# A nanobody against a DUF4926 domain-containing protein

The target was a DUF4926 domain-containing protein from an Actinomycetota bacterium.

Target sequence: MLTMDYRMVDVLNADQLEENDLIGIAESIVKIISITPTKEGFVLIHEDEYGEKDVLEIFDDEQFELFILE

Starting nanobody, numbered sequentially rather than by an antibody scheme: QVQLQESGGGLVQAGGSLRLTCALSERIPNLVWMGWFRQPPGKEREFVASLIVSSGITHYTDSVKGRFTISRDNAENTLYLQMNSLKTEDTAVYYCAALESLPPGVKRSQTYWGQGTQVTVSS

Predicted structure:
Amino acid sequence: MLTMDYRMVDVLNADQLEENDLIGIAESIVKIISITPTKEGFVLIHEDEYGEKDVLEIFDDEQFELFILE
Amino acid sequence: QVQLQESGGGLVQAGGSLRLTCALSERIPNLVWMGWFRQPPGKEREFVASLIVSSGITHYTDSVKGRFTISRDNAENTLYLQMNSLKTEDTAVYYCAALESLPPGVKRSQTYWGQGTQVTVSS
Repeated sequence: MLTMDYRMVDVLNADQLEENDLIGIAESIVKIISITPTKEGFVLIHEDEYGEKDVLEIFDDEQFELFILE
Repeated sequence: QVQLQESGGGLVQAGGSLRLTCALSERIPNLVWMGWFRQPPGKEREFVASLIVSSGITHYTDSVKGRFTISRDNAENTLYLQMNSLKTEDTAVYYCAALESLPPGVKRSQTYWGQGTQVTVSS
């Protein structure tokens, strides 16, 4: 039986984020569903571990921990 | 204090149309995004449609493309969702949301949610 754990593998600038990336937001890990540019950054639609969607603004000068699921 | 109020929901036959309205109680000074989510019976909330305020760029979930249209009336501080060719799977509570950008050093951003309006599509 495989054990499923998150591992932090990189730190990305806001403009390096891609759909389906798993990133750290506050104390949670979320999956990026969509990324849309704004004047000073991006708006993300993201999904929690239960599949619930939510929205968040991020800025050009921010960095995010990137995770993979092992 | 900003409040969002949805209206225009109801019971409609499959193939019919509804227009949802989301009224903001006051102008949000740094509004960057507005959108619609929905929660079908027994399911988690899902994304429906959105609009970036500065660019007018819209985005739709695949299941509503070509049937739903999001739009905004800046003068009336109102967001719309025109829903055409409705299907039974469009049955859900529909939520309006707005995203305000906050100054650095306060909060990252503020999301405002409406209380929802029920849309029921019968066959």

None of these nanobodies was made or assayed, so every structure and every effect on binding is a prediction.

## The CDRs and the target's strands

The first mutant combined I52Y in CDR2 with R108P in CDR3, and it ranked far worse than the starting nanobody, its parent sequence. The binder's I52 had rested against the target's T36, T38 and V43, while its R108 had formed a salt bridge with the target's E62. The mutant could not be placed on the target with confidence. Tyrosine is much bulkier than isoleucine, and proline removes the positive charge while restricting the backbone, so either change could have been responsible.

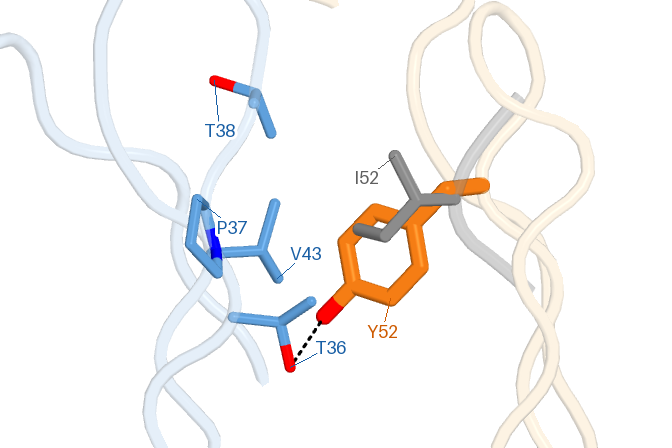
I52Y near the target's T36, T38 and V43, with the old side chain in gray, the new one in orange and target residues in blue. Throughout, dashed lines are the polar contacts of just the one model drawn; the description keeps to bonds found in a majority of the models.

V32A in CDR1, together with T111Y in CDR3, was predicted to be very harmful. In the parent sequence, V32 lay against the target's E57, and T111 only grazed the target's V55. No reliable binding mode emerged for the mutant. Alanine may have been too short to keep its contact, or tyrosine too large for its site, but the pair did not separate these possibilities.

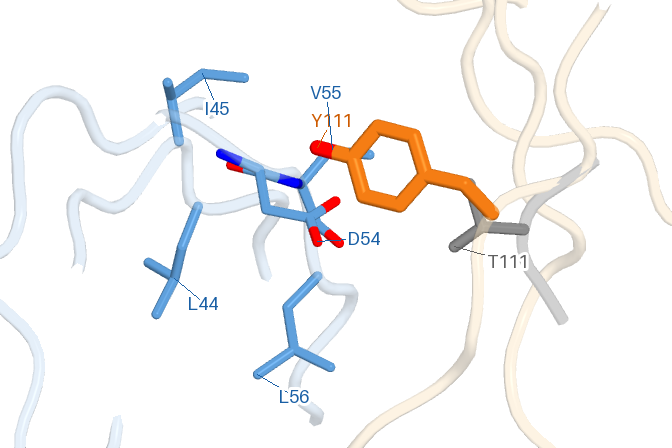
T111Y, with the mutant laid onto the parent's pose, near the target's D54, V55 and L56.

The single CDR3 change S101F was expected to reduce affinity sharply. The binder's serine had made a hydrogen bond to the target's E57, and with phenylalanine the modelled complex became uncertain. Phenylalanine has no hydroxyl to offer a carboxylate, so the change probably removed a polar partner while forcing a large ring into a small space.

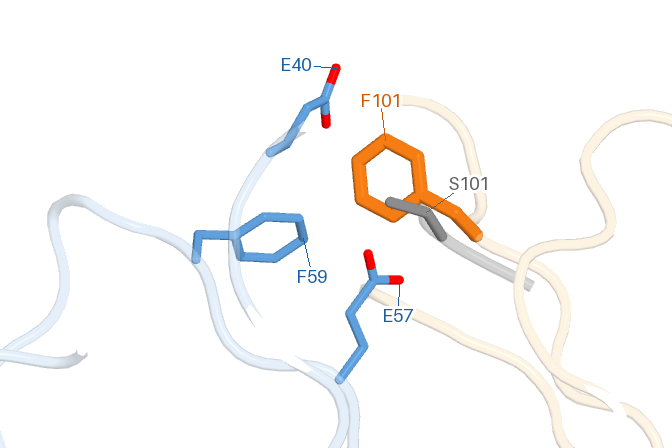
S101F beside the target's E40, E57 and F59.

I52L ranked worse than the parent sequence. The binder's contacts with the target's T36, T38 and V43 gave way to a poorly defined pose. Leucine matches isoleucine in size and hydrophobicity but branches one carbon farther from the backbone, which suggested that this patch was sensitive to side-chain shape.

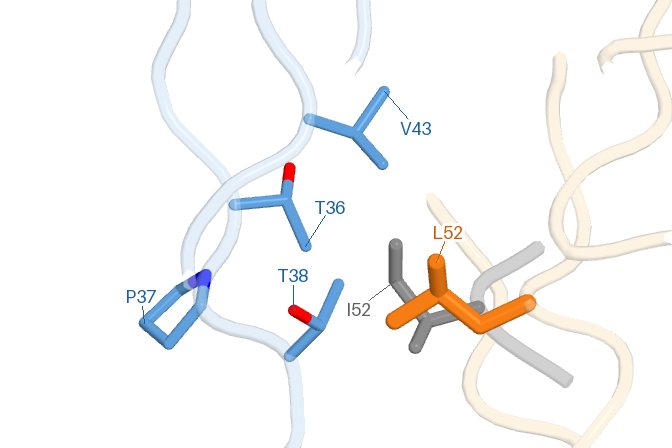
I52L among the target's T36, P37, T38 and V43.

In CDR3, L99F was predicted to be strongly deleterious. The binder's leucine had been in contact with the target's V43 and E57, whereas the mutant had no dependable placement. Both side chains are nonpolar, so the likely difficulty was fitting a broad, rigid ring where a smaller aliphatic group had been.

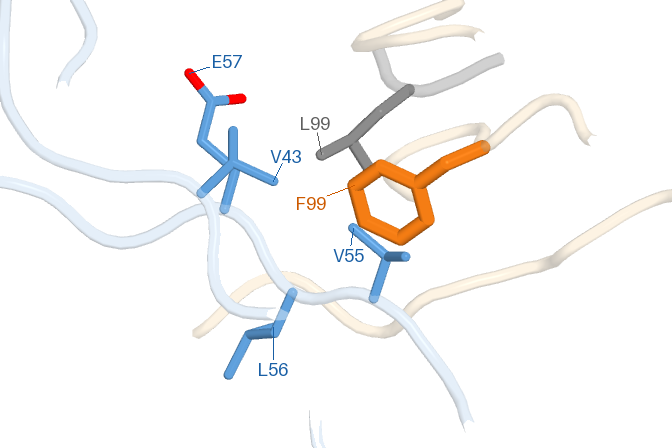
L99F with the target's V43, V55, L56 and E57.

The CDR1 mutant W33E ranked far worse. The binder's tryptophan had covered V43, I45 and V55, a hydrophobic patch on the target's strands, and without it no convincing complex was found. Glutamate offers much less nonpolar surface, and burying its charge against these residues would be costly. The target's overall acidity may have made an added negative charge less welcome still.

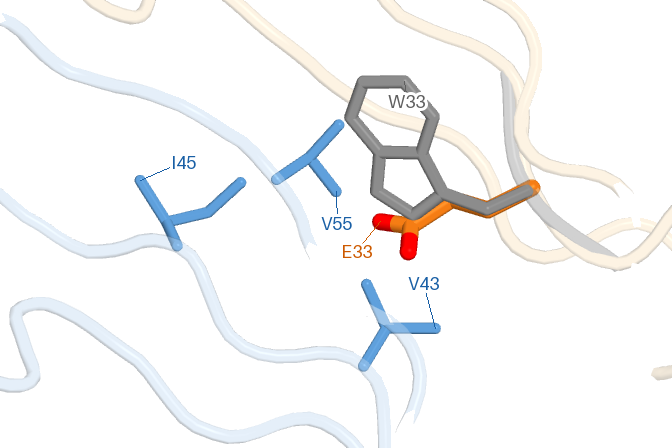
W33E, with the mutant laid onto the parent's pose, facing the target's V43, I45 and V55.

## The CDR3 loop and the edge of CDR2

K107R was predicted to be neutral. Neither the lysine nor the arginine at this CDR3 position made a consistent contact with the target, so exchanging one positive side chain for another had little to disturb. The starting nanobody remained the parent sequence.

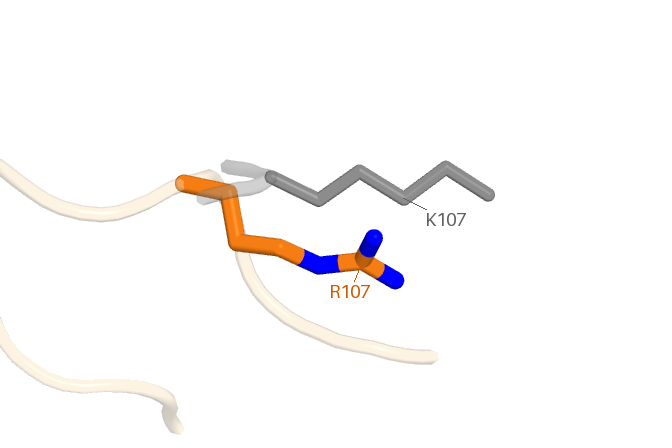
K107R, with no target residue close enough to be drawn.

Two CDR2 changes, I52V and S54A, were together expected to reduce affinity. The binder's S54 had only brushed the target's K39, next to the patch occupied by the binder's I52, and the mutant's position on the target was uncertain. Valine keeps the branching of isoleucine but is one carbon shorter. A need for both the reach and the shape of isoleucine would fit all three replacements tried there, although only leucine was examined alone and S54A may have contributed here.

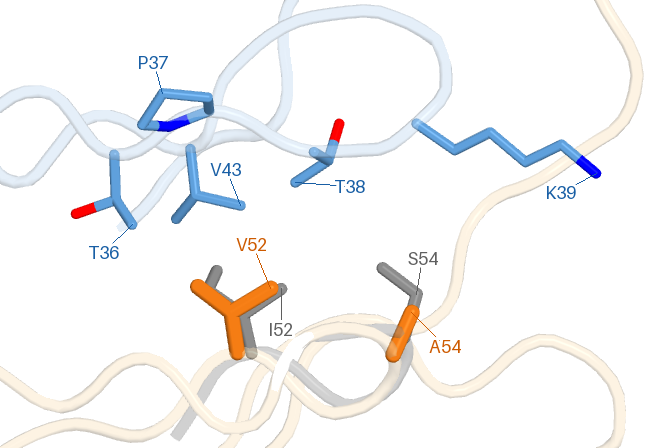
I52V and S54A near the target's T36, T38, K39 and V43.

Pairing G105S with K107R in CDR3 was predicted to be beneficial, and this mutant became the parent sequence. The binder's position 105 had no persistent target contact as either glycine or serine, and R107 made only a glancing one with the target's F59. Meanwhile, the binder's I52 lost touch with the target's T38, and its R108 lost the salt bridge to the target's E62. The contacts therefore did not explain the gain. Because K107R alone had been neutral, the serine or the combination was the likely cause, perhaps because replacing glycine made the loop less flexible.

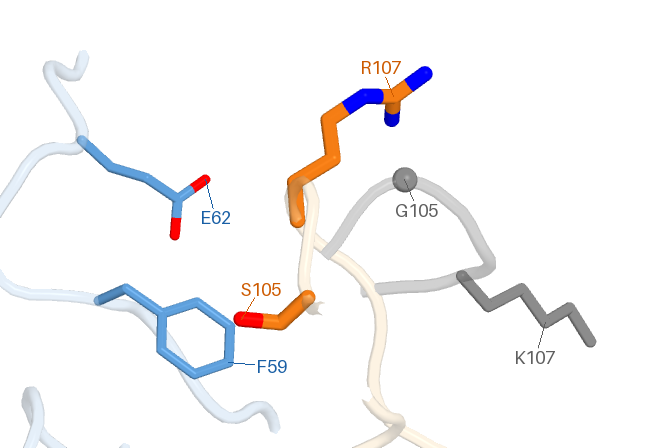
G105S and K107R, with the old binder laid onto the new pose, near the target's F59 and E62.

## The surface around the target's V55 and E57

L99E ranked far worse than the new parent sequence. The binder's leucine had still been lying against the target's V43 and E57, but the glutamate mutant found no well-supported pose. The change would set one carboxylate near another and remove a nonpolar contact. Together with L99F, it suggested that this position needed both a modest size and a hydrophobic character.

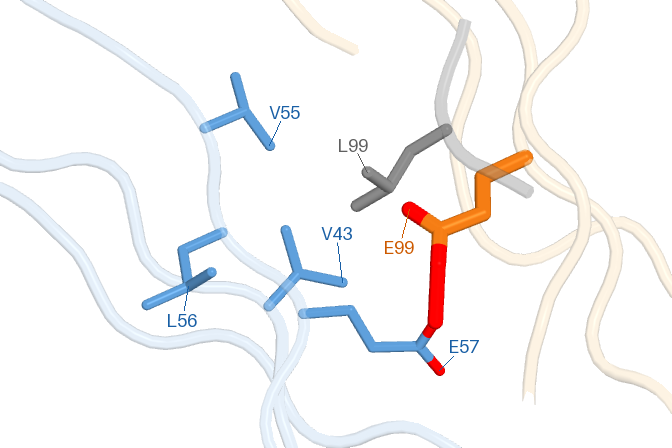
L99E near the target's V43, V55, L56 and E57.

T111P was expected to enhance affinity and was carried forward. Where the binder's threonine had scarcely reached the target's V55, the proline ring sat against it. Elsewhere, the binder's V32 and I52 regained contact with the target's E57 and T38, respectively, and its framework R45 gained a backbone hydrogen bond to the target's E52. The binder's L99 lost contact with the target's V43. Proline probably suited the site by presenting a compact nonpolar surface to valine while stiffening the base of CDR3, a fit that the large tyrosine tried earlier may have lacked.

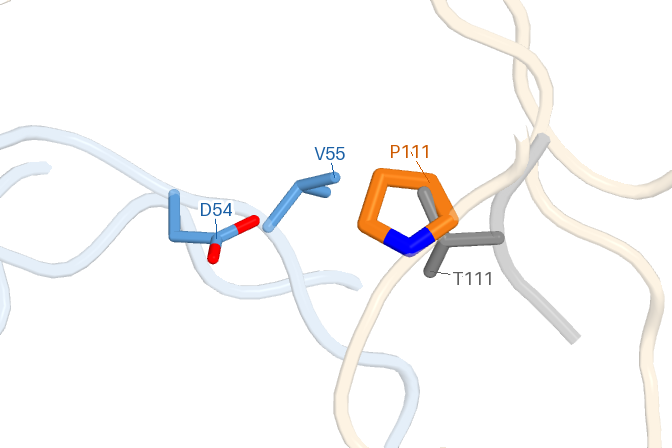
T111P beside the target's D54 and V55.

The CDR3 pair L99Y and P104K was predicted to be highly deleterious. In the updated parent sequence, L99 contacted the target's L56 and E57, and P104 lay against the target's F59 and E62. The mutant yielded no trustworthy arrangement of the two proteins. Tyrosine may have caused the same crowding inferred for L99F, but the effect of the lysine could not be separated from it.

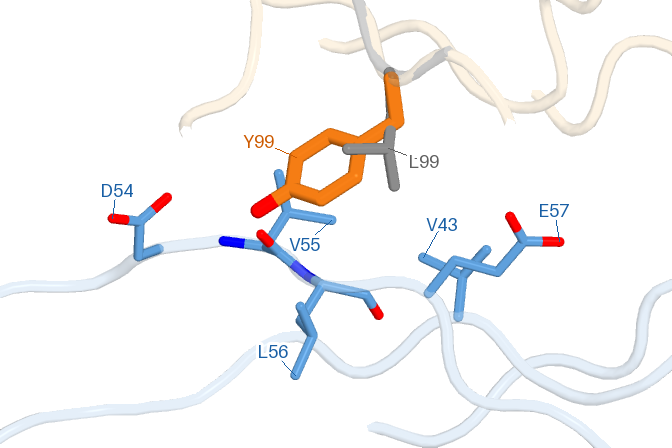
L99Y, with the mutant laid onto the parent's pose, near the target's V43, V55, L56 and E57.

A mutant carrying W33V and P104R ranked far worse. These changes altered the binder's contacts with two target patches, V43, I45 and V55 at one site and F59 and E62 at the other, and the resulting pose was unreliable. Valine is hydrophobic but probably could not span the surface that tryptophan covered. Arginine might in principle have paired with the target's E62, but its own effect remained unknown.

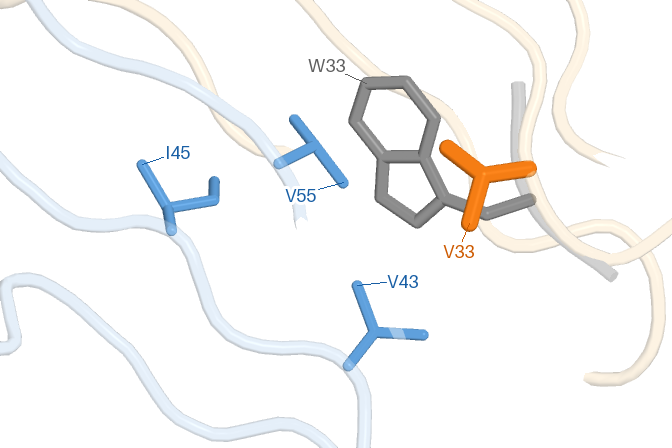
W33V opposite the target's V43, I45 and V55.

S101A was expected to reduce affinity greatly. The hydrogen bond from the binder's serine to the target's E57 was replaced by a marginal contact. The binder's P104 also came away from the target's F59 and E62, and its R107 lost a hydrogen bond to the backbone of the target's E57. New contacts from the binder's L99 to the target's V55, and from its R108 to the target's E62, did not compensate. Since both a smaller and a larger nonpolar residue fared badly at position 101, the serine hydroxyl appeared to matter, possibly by holding the neighboring loop in place.

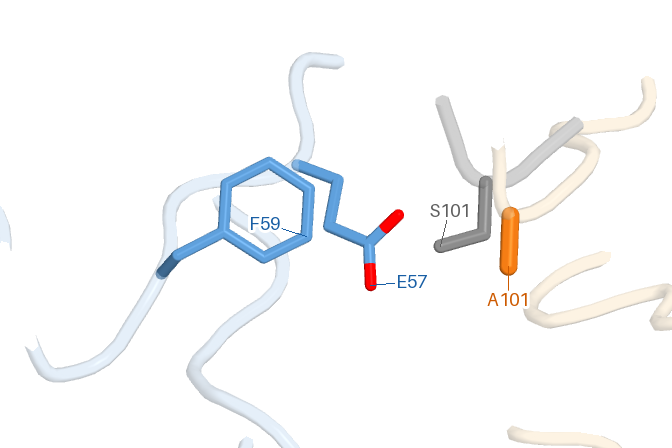
S101A next to the target's E57 and F59.

## CDR3 beside the target's F59 and E62

R107M was predicted to be harmless but no improvement, and it was not kept. In the parent sequence, R107 by then lay against the target's L56, hydrogen-bonded to the backbone of E57 and formed a salt bridge with E62. Methionine made no lasting contact, and the binder's P104 lost touch with the target's E62. However, the binder's R108 took over both polar interactions, which suggested that the adjacent arginines could stand in for each other.

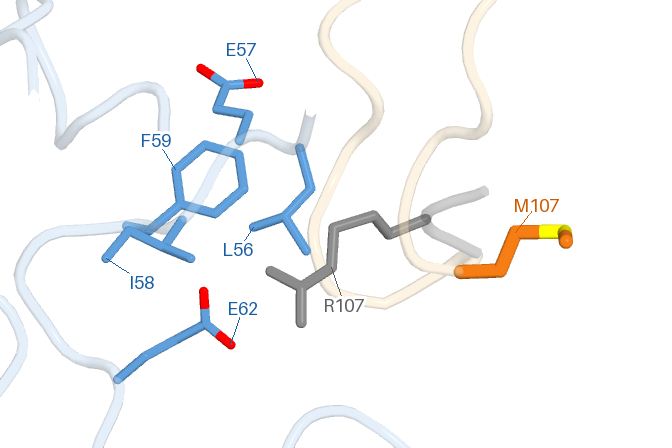
R107M near the target's L56, E57, F59 and E62.

P104L ranked better and became the parent sequence. Like the proline, the binder's leucine rested on the target's F59 and E62. The hydrogen bond to the target's E57 backbone and the salt bridge to its E62 passed from the binder's R107 to R108, and the binder's R45 lost its backbone hydrogen bond to the target's E52. Leucine may have fitted the aromatic ring more closely or let the loop settle differently, although its unchanged partners left the reason open. Lysine and arginine had been tried here only alongside other changes, so they offered no clean comparison.

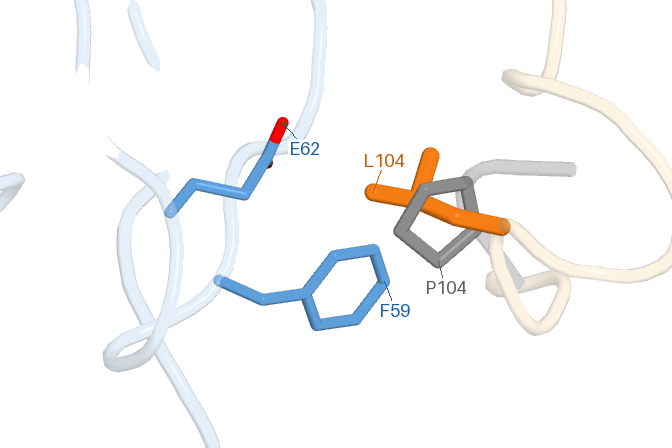
P104L against the target's F59 and E62.

The reversion R107K ranked about the same as the parent sequence and was not adopted. Neither side chain engaged the target consistently in this background, in which the binder's R108 supplied the nearby polar contacts.

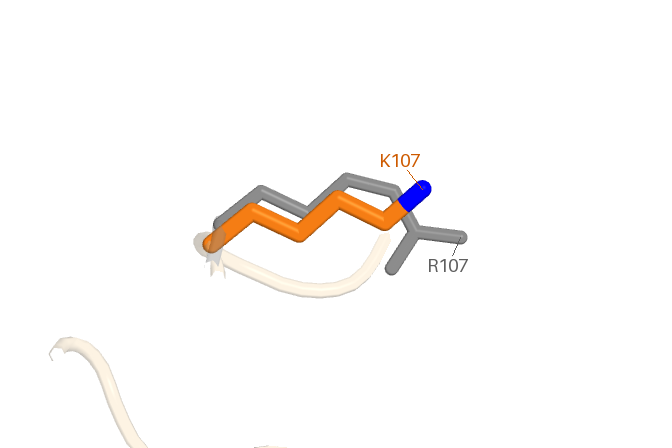
R107K, with no target residue near enough to appear.

## The interface as a whole

The best design carried P104L, G105S, K107R and T111P, all in CDR3. It ranked far better than the starting nanobody, and its interface was predicted with confidence.

Final sequence: QVQLQESGGGLVQAGGSLRLTCALSERIPNLVWMGWFRQPPGKEREFVASLIVSSGITHYTDSVKGRFTISRDNAENTLYLQMNSLKTEDTAVYYCAALESLPLSVRRSQPYWGQGTQVTVSS

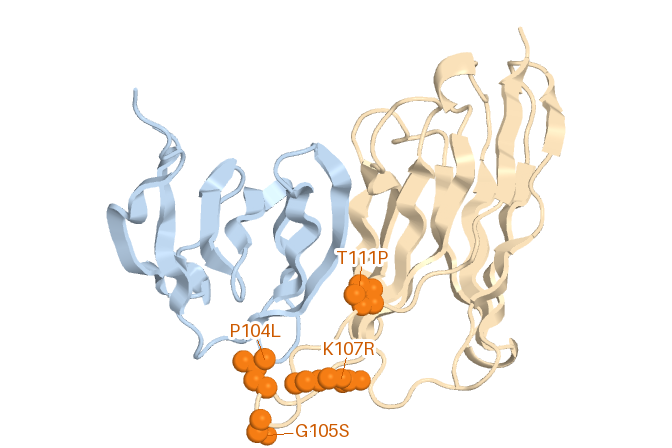
The whole final complex, with the target in pale blue, the binder in pale orange and the side chains that differ from the start as orange spheres.

The binder's framework, which was never varied, supplied part of this interface. Its F37 lay on the target's K53, D54 and V55, and its F47 on the target's I45. Its R45 formed salt bridges with the target's E52 and D54 and hydrogen bonds to the backbone of K53. The binder's E44 sat near the like-charged E52 of the target, and any cost of that pairing went unexplored.

In the CDRs, the predictions favored nonpolar side chains matched closely to each target patch. On the binder, this meant a large aromatic at 33 over the target's V43, I45 and V55, isoleucine at 52 against T36, T38 and V43, and leucine at 99 beside L56 and E57. They also favored leucine at binder position 104 against the target's F59, and proline at 111 against its V55. The preferred polar groups were a serine hydroxyl at binder position 101 for the target's E57 and an arginine within reach of its E62. Position 107 was tolerant with R108 beside it, and serine at 105 appeared helpful without a steady contact.

The predictions argued against acidic residues at binder positions 33 and 99, aromatic rings at 99 and 101, removal of the hydroxyl at 101, and even the conservative exchange of isoleucine for leucine at 52.